# Mutating a two-helix minibinder against an isopropylmalate dehydratase subunit

The starting design is a 68-residue minibinder whose two helices, joined by a short loop, lie along a helical stretch near the target's C-terminus. The target is the small subunit of 3-isopropylmalate dehydratase from the Terrabacteria group.

Target: MEPFKRVTGNVAPIERVNVDTDSIVPARFLRRIERTGWGEVLFNDWRYLTNGDPNPAFVLNQAGYDDTKILVAGRNFGTGSSREHAVWALTQYGIRAIVANSFADIFHKNCFENGLVPVILPEDQVQRLMRAAKEGPGCQLTVDLELCEVWDERGFRAPFVMHDDPGTHEFRRQCLLEGMDEIALTLTHLDEIERFEDQRPAYLSPASG

Starting design: MSPEMILKMYREIRRHRRRFVRRVRADGGLSKAERKEANRIIRAIRPGLKKIMARYRIEKAKAEAAAQ

The binder's M9, I13, F20, I45 and I52 cover a largely nonpolar strip running from the target's I183 to F196, with salt bridges along its edges. Residue numbers above 68 always belong to the target.

All structures and binding outcomes here are computed, not measured. Each step mutates the template, the best design so far.

## H16F + R22P + R40M + I45M

H16 rests on L190, R22 has no lasting contact, R40 pairs with E192, and I45 sits against H189 and I193. In what direction, if any, do these mutations move predicted binding?

Sharply downward. The variant cannot be placed reliably on the target. Proline probably disrupts the first helix, though the other mutations may contribute.

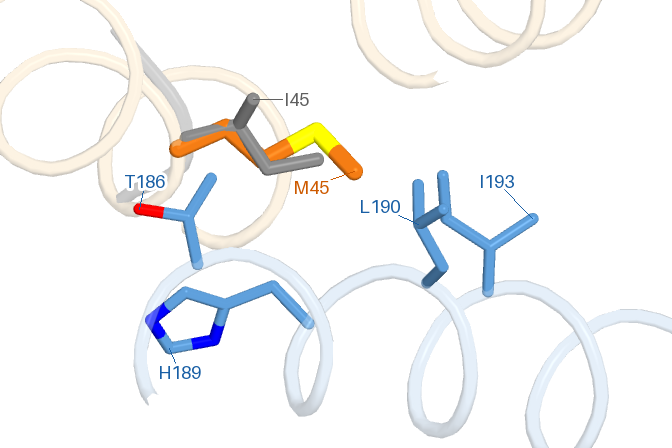
I45M overlaid on the template's pose near H189 and I193, with the old side chain gray, the new one orange and target residues blue. In every panel, a dashed line is a polar contact in that particular model; the description keeps to bonds found in a majority of the models.

## R22A + I45A + I52V + R55E

R22 is free of the target, I45 touches H189 and I193, I52 touches I183 and T186, and R55 pairs with D181 and E182. Does this set reduce predicted affinity?

Yes, greatly, and no dependable pose emerges. Glutamate at 55 would face acidic partners, while alanine at 45 would leave nonpolar surface uncovered.

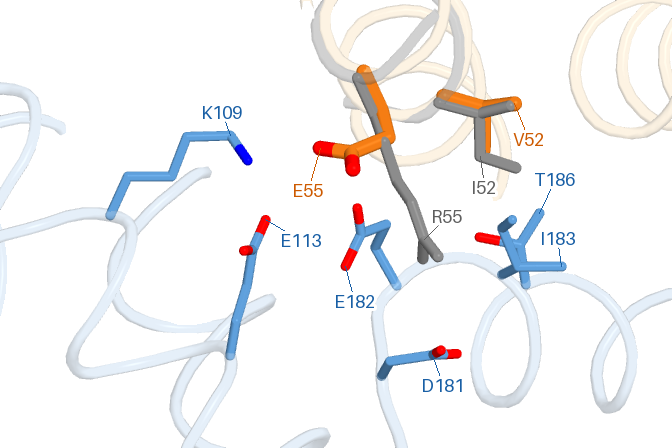
R55E and I52V overlaid on the template's pose near D181, E182, I183 and T186.

## F20Y + R22K + R23A + A44G

F20 lies against I193, F196 and E197, R22 has no partner, R23 pairs with E197, and A44 touches H189. Does this step raise predicted binding?

It doesn't; it lowers it steeply, leaving the pose uncertain. Possible causes are a hydroxyl in a mostly nonpolar site, a lost salt bridge and a helix-loosening glycine.

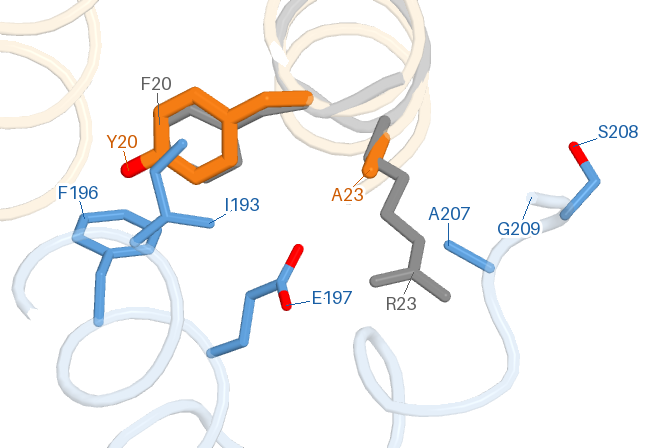
F20Y and R23A overlaid on the template's pose near I193, F196 and E197.

## E12F + H16R + R23K + A44E

E12 makes no stable contact, H16 touches L190, R23 pairs with E197, and A44 meets H189. Is this variant predicted to bind worse than the template?

No, it is about equivalent, and the template stays. In a shifted pose, F12 reaches F171 and L190, and R16 and K23 both pair with E197. E44 sits near the like-charged E192, and R55 loses its bridge to E182, so gains and losses may cancel.

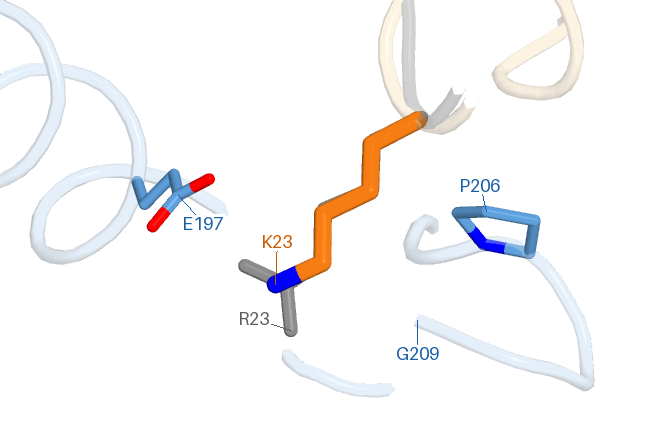
R23K near E197 and P206, with the old binder laid onto the new pose.

## M5K + H16N + A44K + K51M

M5 has no regular partner, H16 touches L190, and A44 touches H189. K51 hydrogen-bonds to T168 and lies against F171 and E182. Is this set a help, a hindrance or neither for predicted binding?

A large help, and this variant becomes the template. M51 nestles among T168, F171, R172 and E182, and K44 lies against H189. N16 only grazes the target, and K5 stays free. Flexible, uncharged methionine plausibly suits the site beside F171 and R172 better than lysine, but no mutation is tested alone.

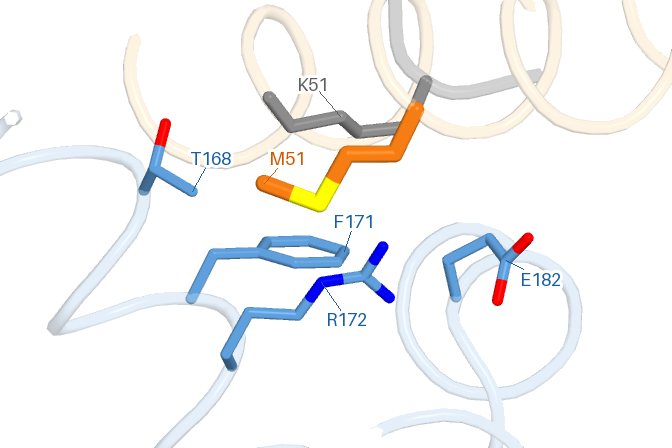
K51M among T168, F171, R172 and E182.

## D27W + L30Y + A38Y + R55K

D27 pairs with R200, L30 touches F196 and R200, A38 touches F196, and R55 pairs with E182. How does this variant fare against the template in the prediction?

It fares worse. W27 spreads over F196, R200 and their neighbors, and Y38 keeps F196, but Y30 only brushes R200 and K55 switches to E113. The added aromatic bulk apparently fails to repay the original pairings.

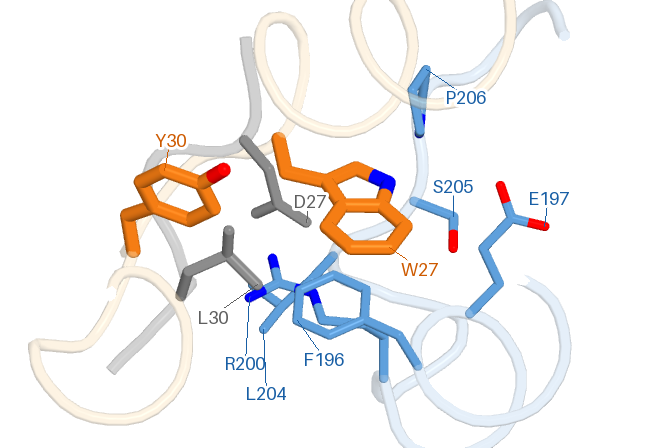
D27W and L30Y near F196, E197, R200 and P206.

## D27K + K44H + G48L + M51N

D27 pairs with R200, K44 touches H189, G48 skims F171 and T186, and M51 occupies the site beside F171. Which way, if either, does modelled binding move?

Far downward, with no trustworthy pose. Lysine at 27 would face a positive charge, leucine may be too large for position 48, and asparagine lacks methionine's nonpolar reach.

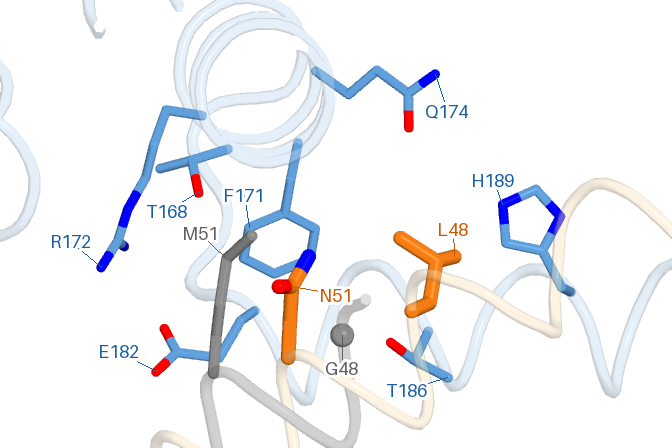
M51N and G48L near T168, F171, E182 and T186.

## I13N + D27Q + K44L + I52R

I13 covers T186, L187 and L190, D27 pairs with R200, K44 meets H189, and I52 covers E182, I183 and T186. Do these mutations reduce expected affinity?

Yes, severely, and the binder's placement becomes unreliable. Polar side chains replace isoleucines on the nonpolar strip and position 27 loses its charge; either could be costly.

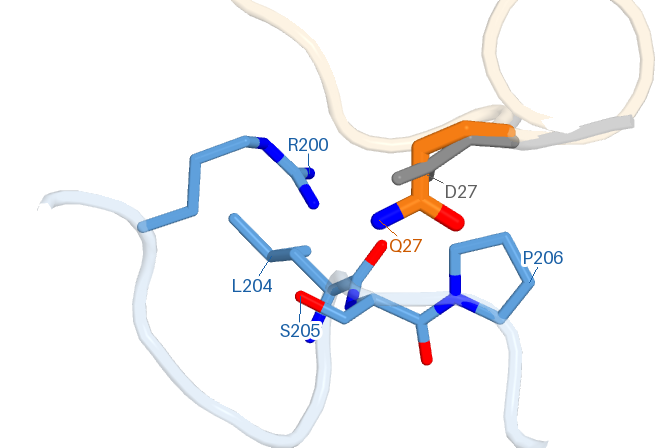
D27Q overlaid on the template's pose near R200 and L204.

## D27E + K44M + I45V + A54K

D27 pairs with R200, K44 touches H189, I45 touches H189 and I193, and A54 grazes K109. Does this combination raise predicted binding?

It doesn't; it lowers it. M44 adds E170 and F171, but E27 leaves R200 for Y203, V45 no longer reaches I193, and K54 approaches the like-charged K109. Side-chain length seems to matter even when the chemistry is conserved.

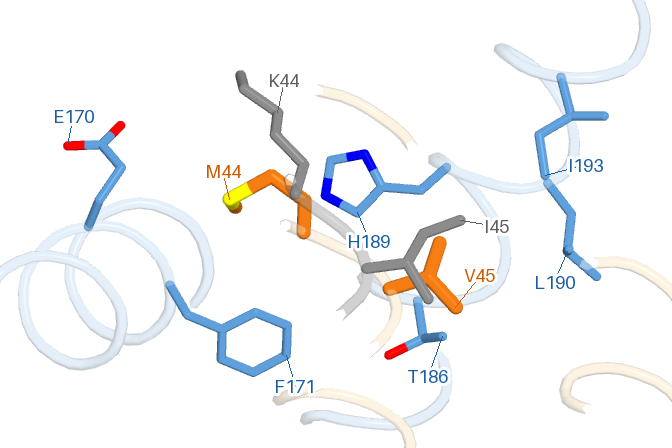
K44M and I45V near E170, F171, H189 and I193.

## N16G + L30V + E37D + I41V

N16 skims L190 and I193. L30, E37 and I41 all touch F196, with L30 also meeting R200, E37 near E192, and I41 against E192 and I193. Is this variant a worse predicted binder than the template?

Yes, much worse. G16 still skims its neighbors, but V30 and D37 only graze F196, V41 loses it, and the D27–R200 bridge disappears. The shorter side chains probably leave the aromatic ring exposed.

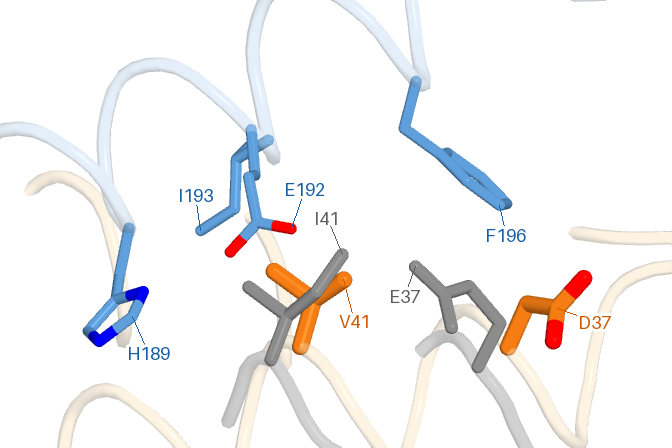
I41V and E37D near E192, I193 and F196.

## G29I + L30D + R40H + I41Y

G29 brushes R200, L30 touches F196 and R200, R40 pairs with E192, and I41 meets E192, I193 and F196. Do these mutations help predicted binding, hinder it or neither?

They hinder it badly. The pose shifts, D30 and H40 lose hold of the target, and I29 still only brushes R200. Y41 keeps E192 and F196 but not I193. Tyrosine may be too bulky here, and aspartate too short and polar to cover F196.

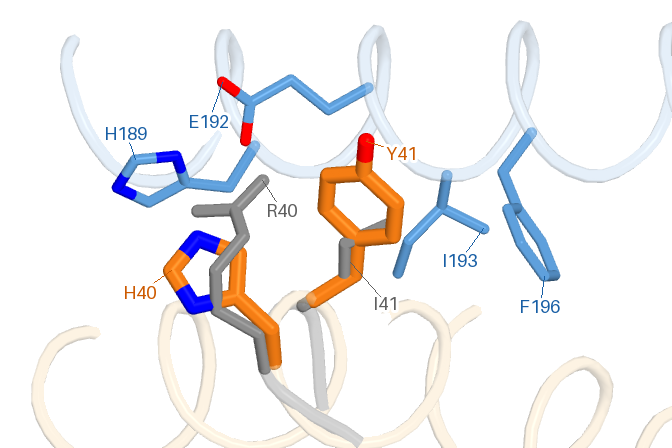
I41Y and R40H near E192, I193 and F196.

## N16S + F20I + I41V + I45V

N16 lightly touches I193, while F20, I41 and I45 close around it, with F20 and I41 also meeting F196. How does this variant's modelled binding compare with the template's?

It is far weaker, and no convincing pose is found. Nonpolar character alone seems insufficient when several side chains around I193 shrink together.

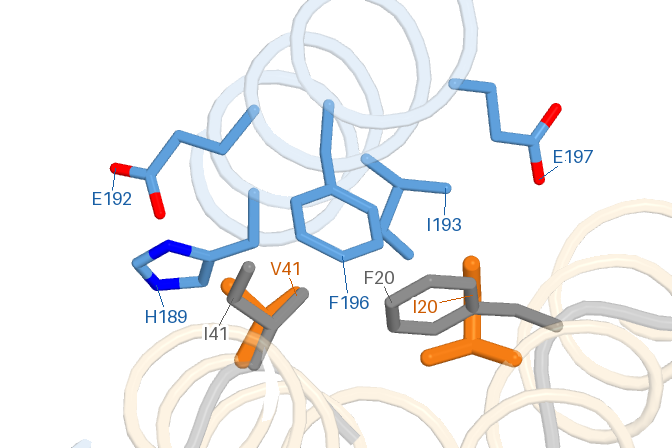
I41V and F20I overlaid on the template's pose near I193 and F196.

## M9K + R17M + E34P + I52V

M9 touches I183, R17 has no lasting contact, E34 touches F196, and I52 meets E182, I183 and T186. In what direction, if any, does predicted binding move?

It stays about level, so the template is unchanged. K9 keeps I183, M17 grazes I193, P34 touches F196 and Y203, and V52 loses only T186. Lysine's carbon chain may stand in for methionine, and proline is probably tolerated because position 34 is near the start of its helix.

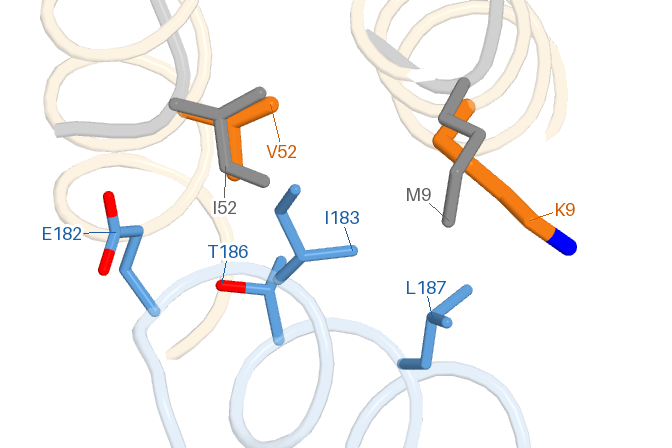
I52V and M9K near E182, I183 and T186.

## R17H + L30E + E34Q + E37I

R17 is unpartnered, while L30, E34 and E37 border F196, with L30 also touching R200 and E37 close to E192. Does this set reduce predicted affinity?

No, it leaves it roughly as is, and the template stays. E30, Q34 and I37 all keep F196, E30 pairs with R200, and H17 grazes I193. K44 takes over from R40 as E192's partner. This rim seems to accept varied chemistry while F196 remains covered.

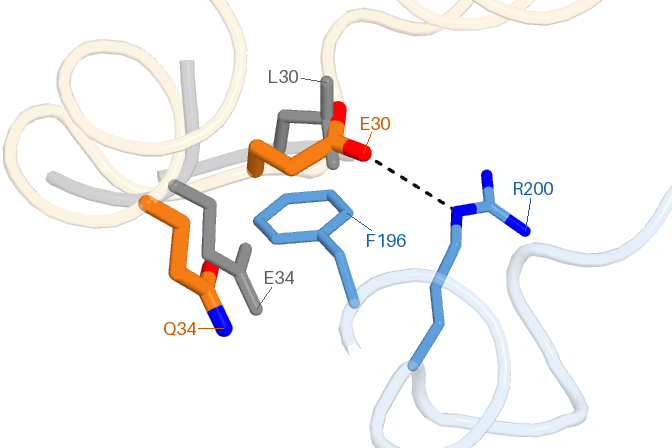
L30E and E34Q beside F196 and R200.

## I13V + D27E + R40N + R55V

I13 covers T186, L187 and L190, while D27, R40 and R55 pair with R200, E192 and E182, respectively. Does this step raise expected binding?

It doesn't; it lowers it. V13 loses L187, E27 lies against Y203 and L204, N40 has no stable partner, and V55 touches E182 without a charge. K44 picks up E192, so the lost pairings at 27 and 55, or the smaller side chain at 13, are likelier causes.

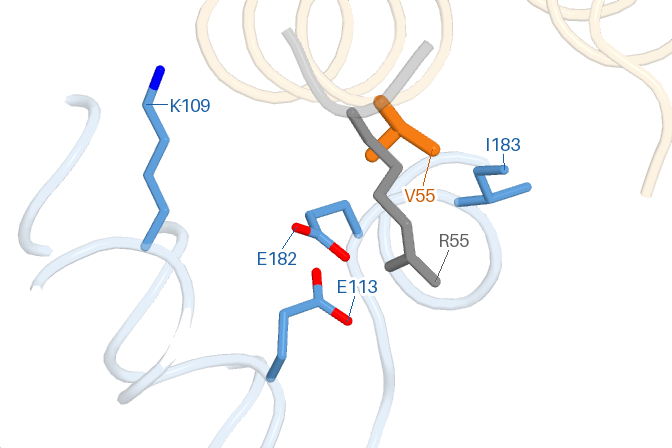
R55V near E113, E182 and I183.

## R23L + E34Y + I52T + A54Q

R23 pairs with E197 and touches P206, E34 touches F196, I52 meets E182, I183 and T186, and A54 skims K109. Is this variant predicted to bind worse than the template?

Yes, it is worse. Y34 adds R200 and Q54 settles against K109, but L23 only grazes E197, T52 keeps just I183, and L30 loses F196. The missing salt bridge and more polar position 52 may outweigh the gains.

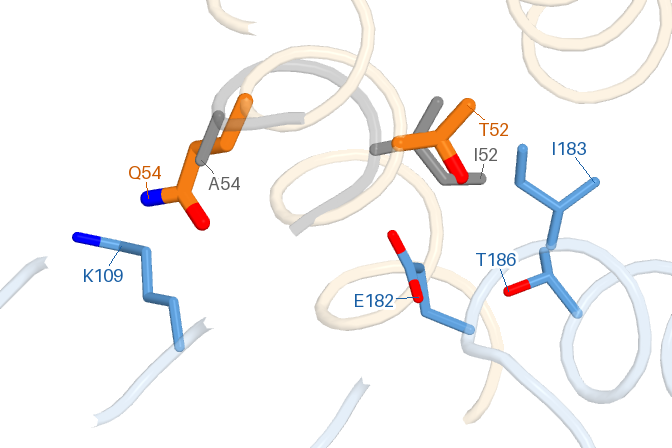
I52T and A54Q near K109, E182, I183 and T186.

## I6L + F20Y + M51S + R55M

I6 brushes I183, F20 meets I193, F196 and E197, M51 sits beside F171, and R55 pairs with E182. Are these mutations a help, a hindrance or neither for modelled binding?

A major hindrance, with the pose left unresolved. Serine would largely vacate the site at 51, and methionine at 55 cannot form a salt bridge. F20Y again accompanies a steep drop, though never alone.

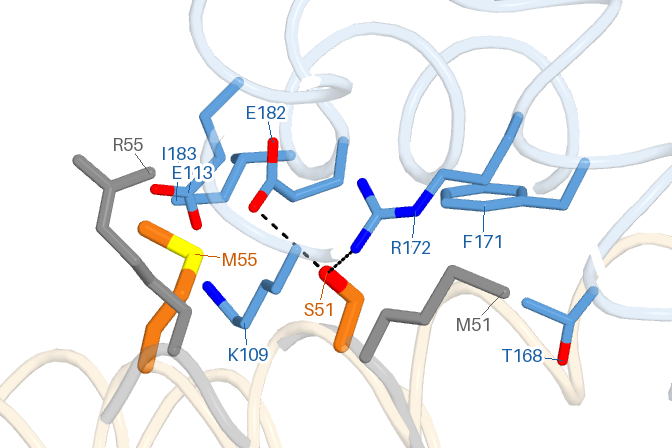
M51S and R55M overlaid on the template's pose near F171, R172 and E182.

## E12F + R23K + A33E + P47K

E12 and A33 have no stable contacts, R23 pairs with E197 and touches P206, and P47 rests on F171. How does this variant fare against the template in predicted binding?

It fares better and becomes the template. F12 covers L187 and L190, K23 keeps E197, and E33 stays free. K47 pairs with D165, hydrogen-bonds to T168 and lies along G167 and F171. Replacing proline may also steady the helix. E12F and R23K appeared earlier in a variant that only tied, which hints at P47K, but the accompanying mutations and template differ.

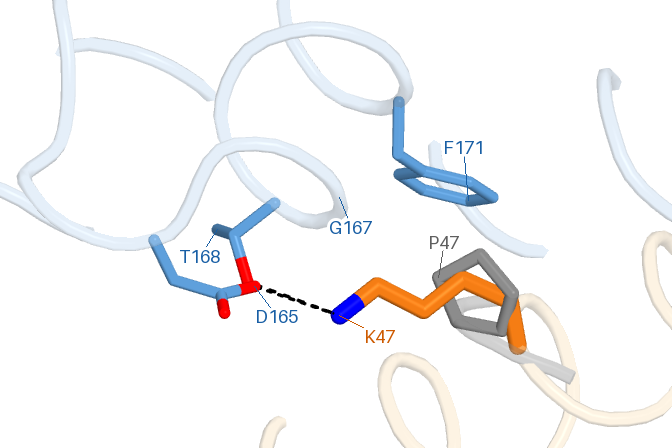
P47K beside D165, G167, T168 and F171.

## The resulting design

The best design overall carries M5K + H16N + A44K + K51M and E12F + R23K + A33E + P47K. Its modelled interface is confident, and it is predicted to bind far better than the start.

Final design: MSPEKILKMYRFIRRNRRRFVRKVRADGGLSKEERKEANRIIRKIRKGLKMIMARYRIEKAKAEAAAQ

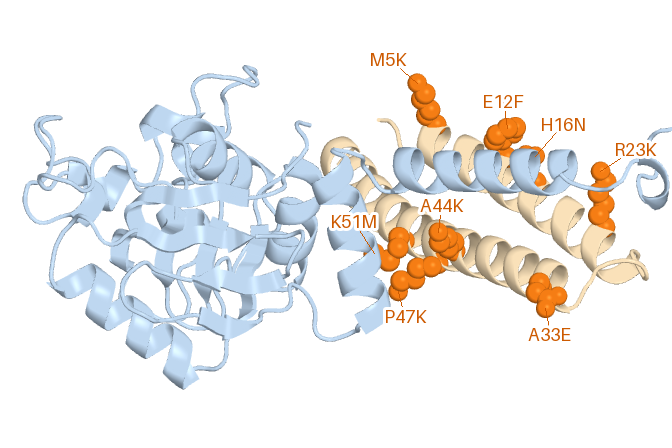
The final complex, with the target pale blue, the binder pale orange and side chains that differ from the start as orange spheres.

## What this target wants

The predictions favor full nonpolar coverage of the target's I183, L187, L190, I193 and F196. The binder supplies it with phenylalanine at 12 and 20 and isoleucine at 13, 41, 45 and 52, although valine can pass at 52. Beside the target's F171, they favor methionine at 51 and lysine at 47, which also reaches D165.

Around that strip, they favor complementary charges: aspartate at 27 for R200, lysine or arginine at 23 for E197, lysine at 44 for E192, and arginine at 55 for D181 and E182. Positions 9, 17, 30, 34 and 37 tolerate some variation.

The predictions discourage shrinking several side chains around I193 and F196, making 13 or 52 polar, shortening 51, replacing D27 or R55, and putting proline in mid-helix. Because mutations always come in groups, each single-position preference remains an inference.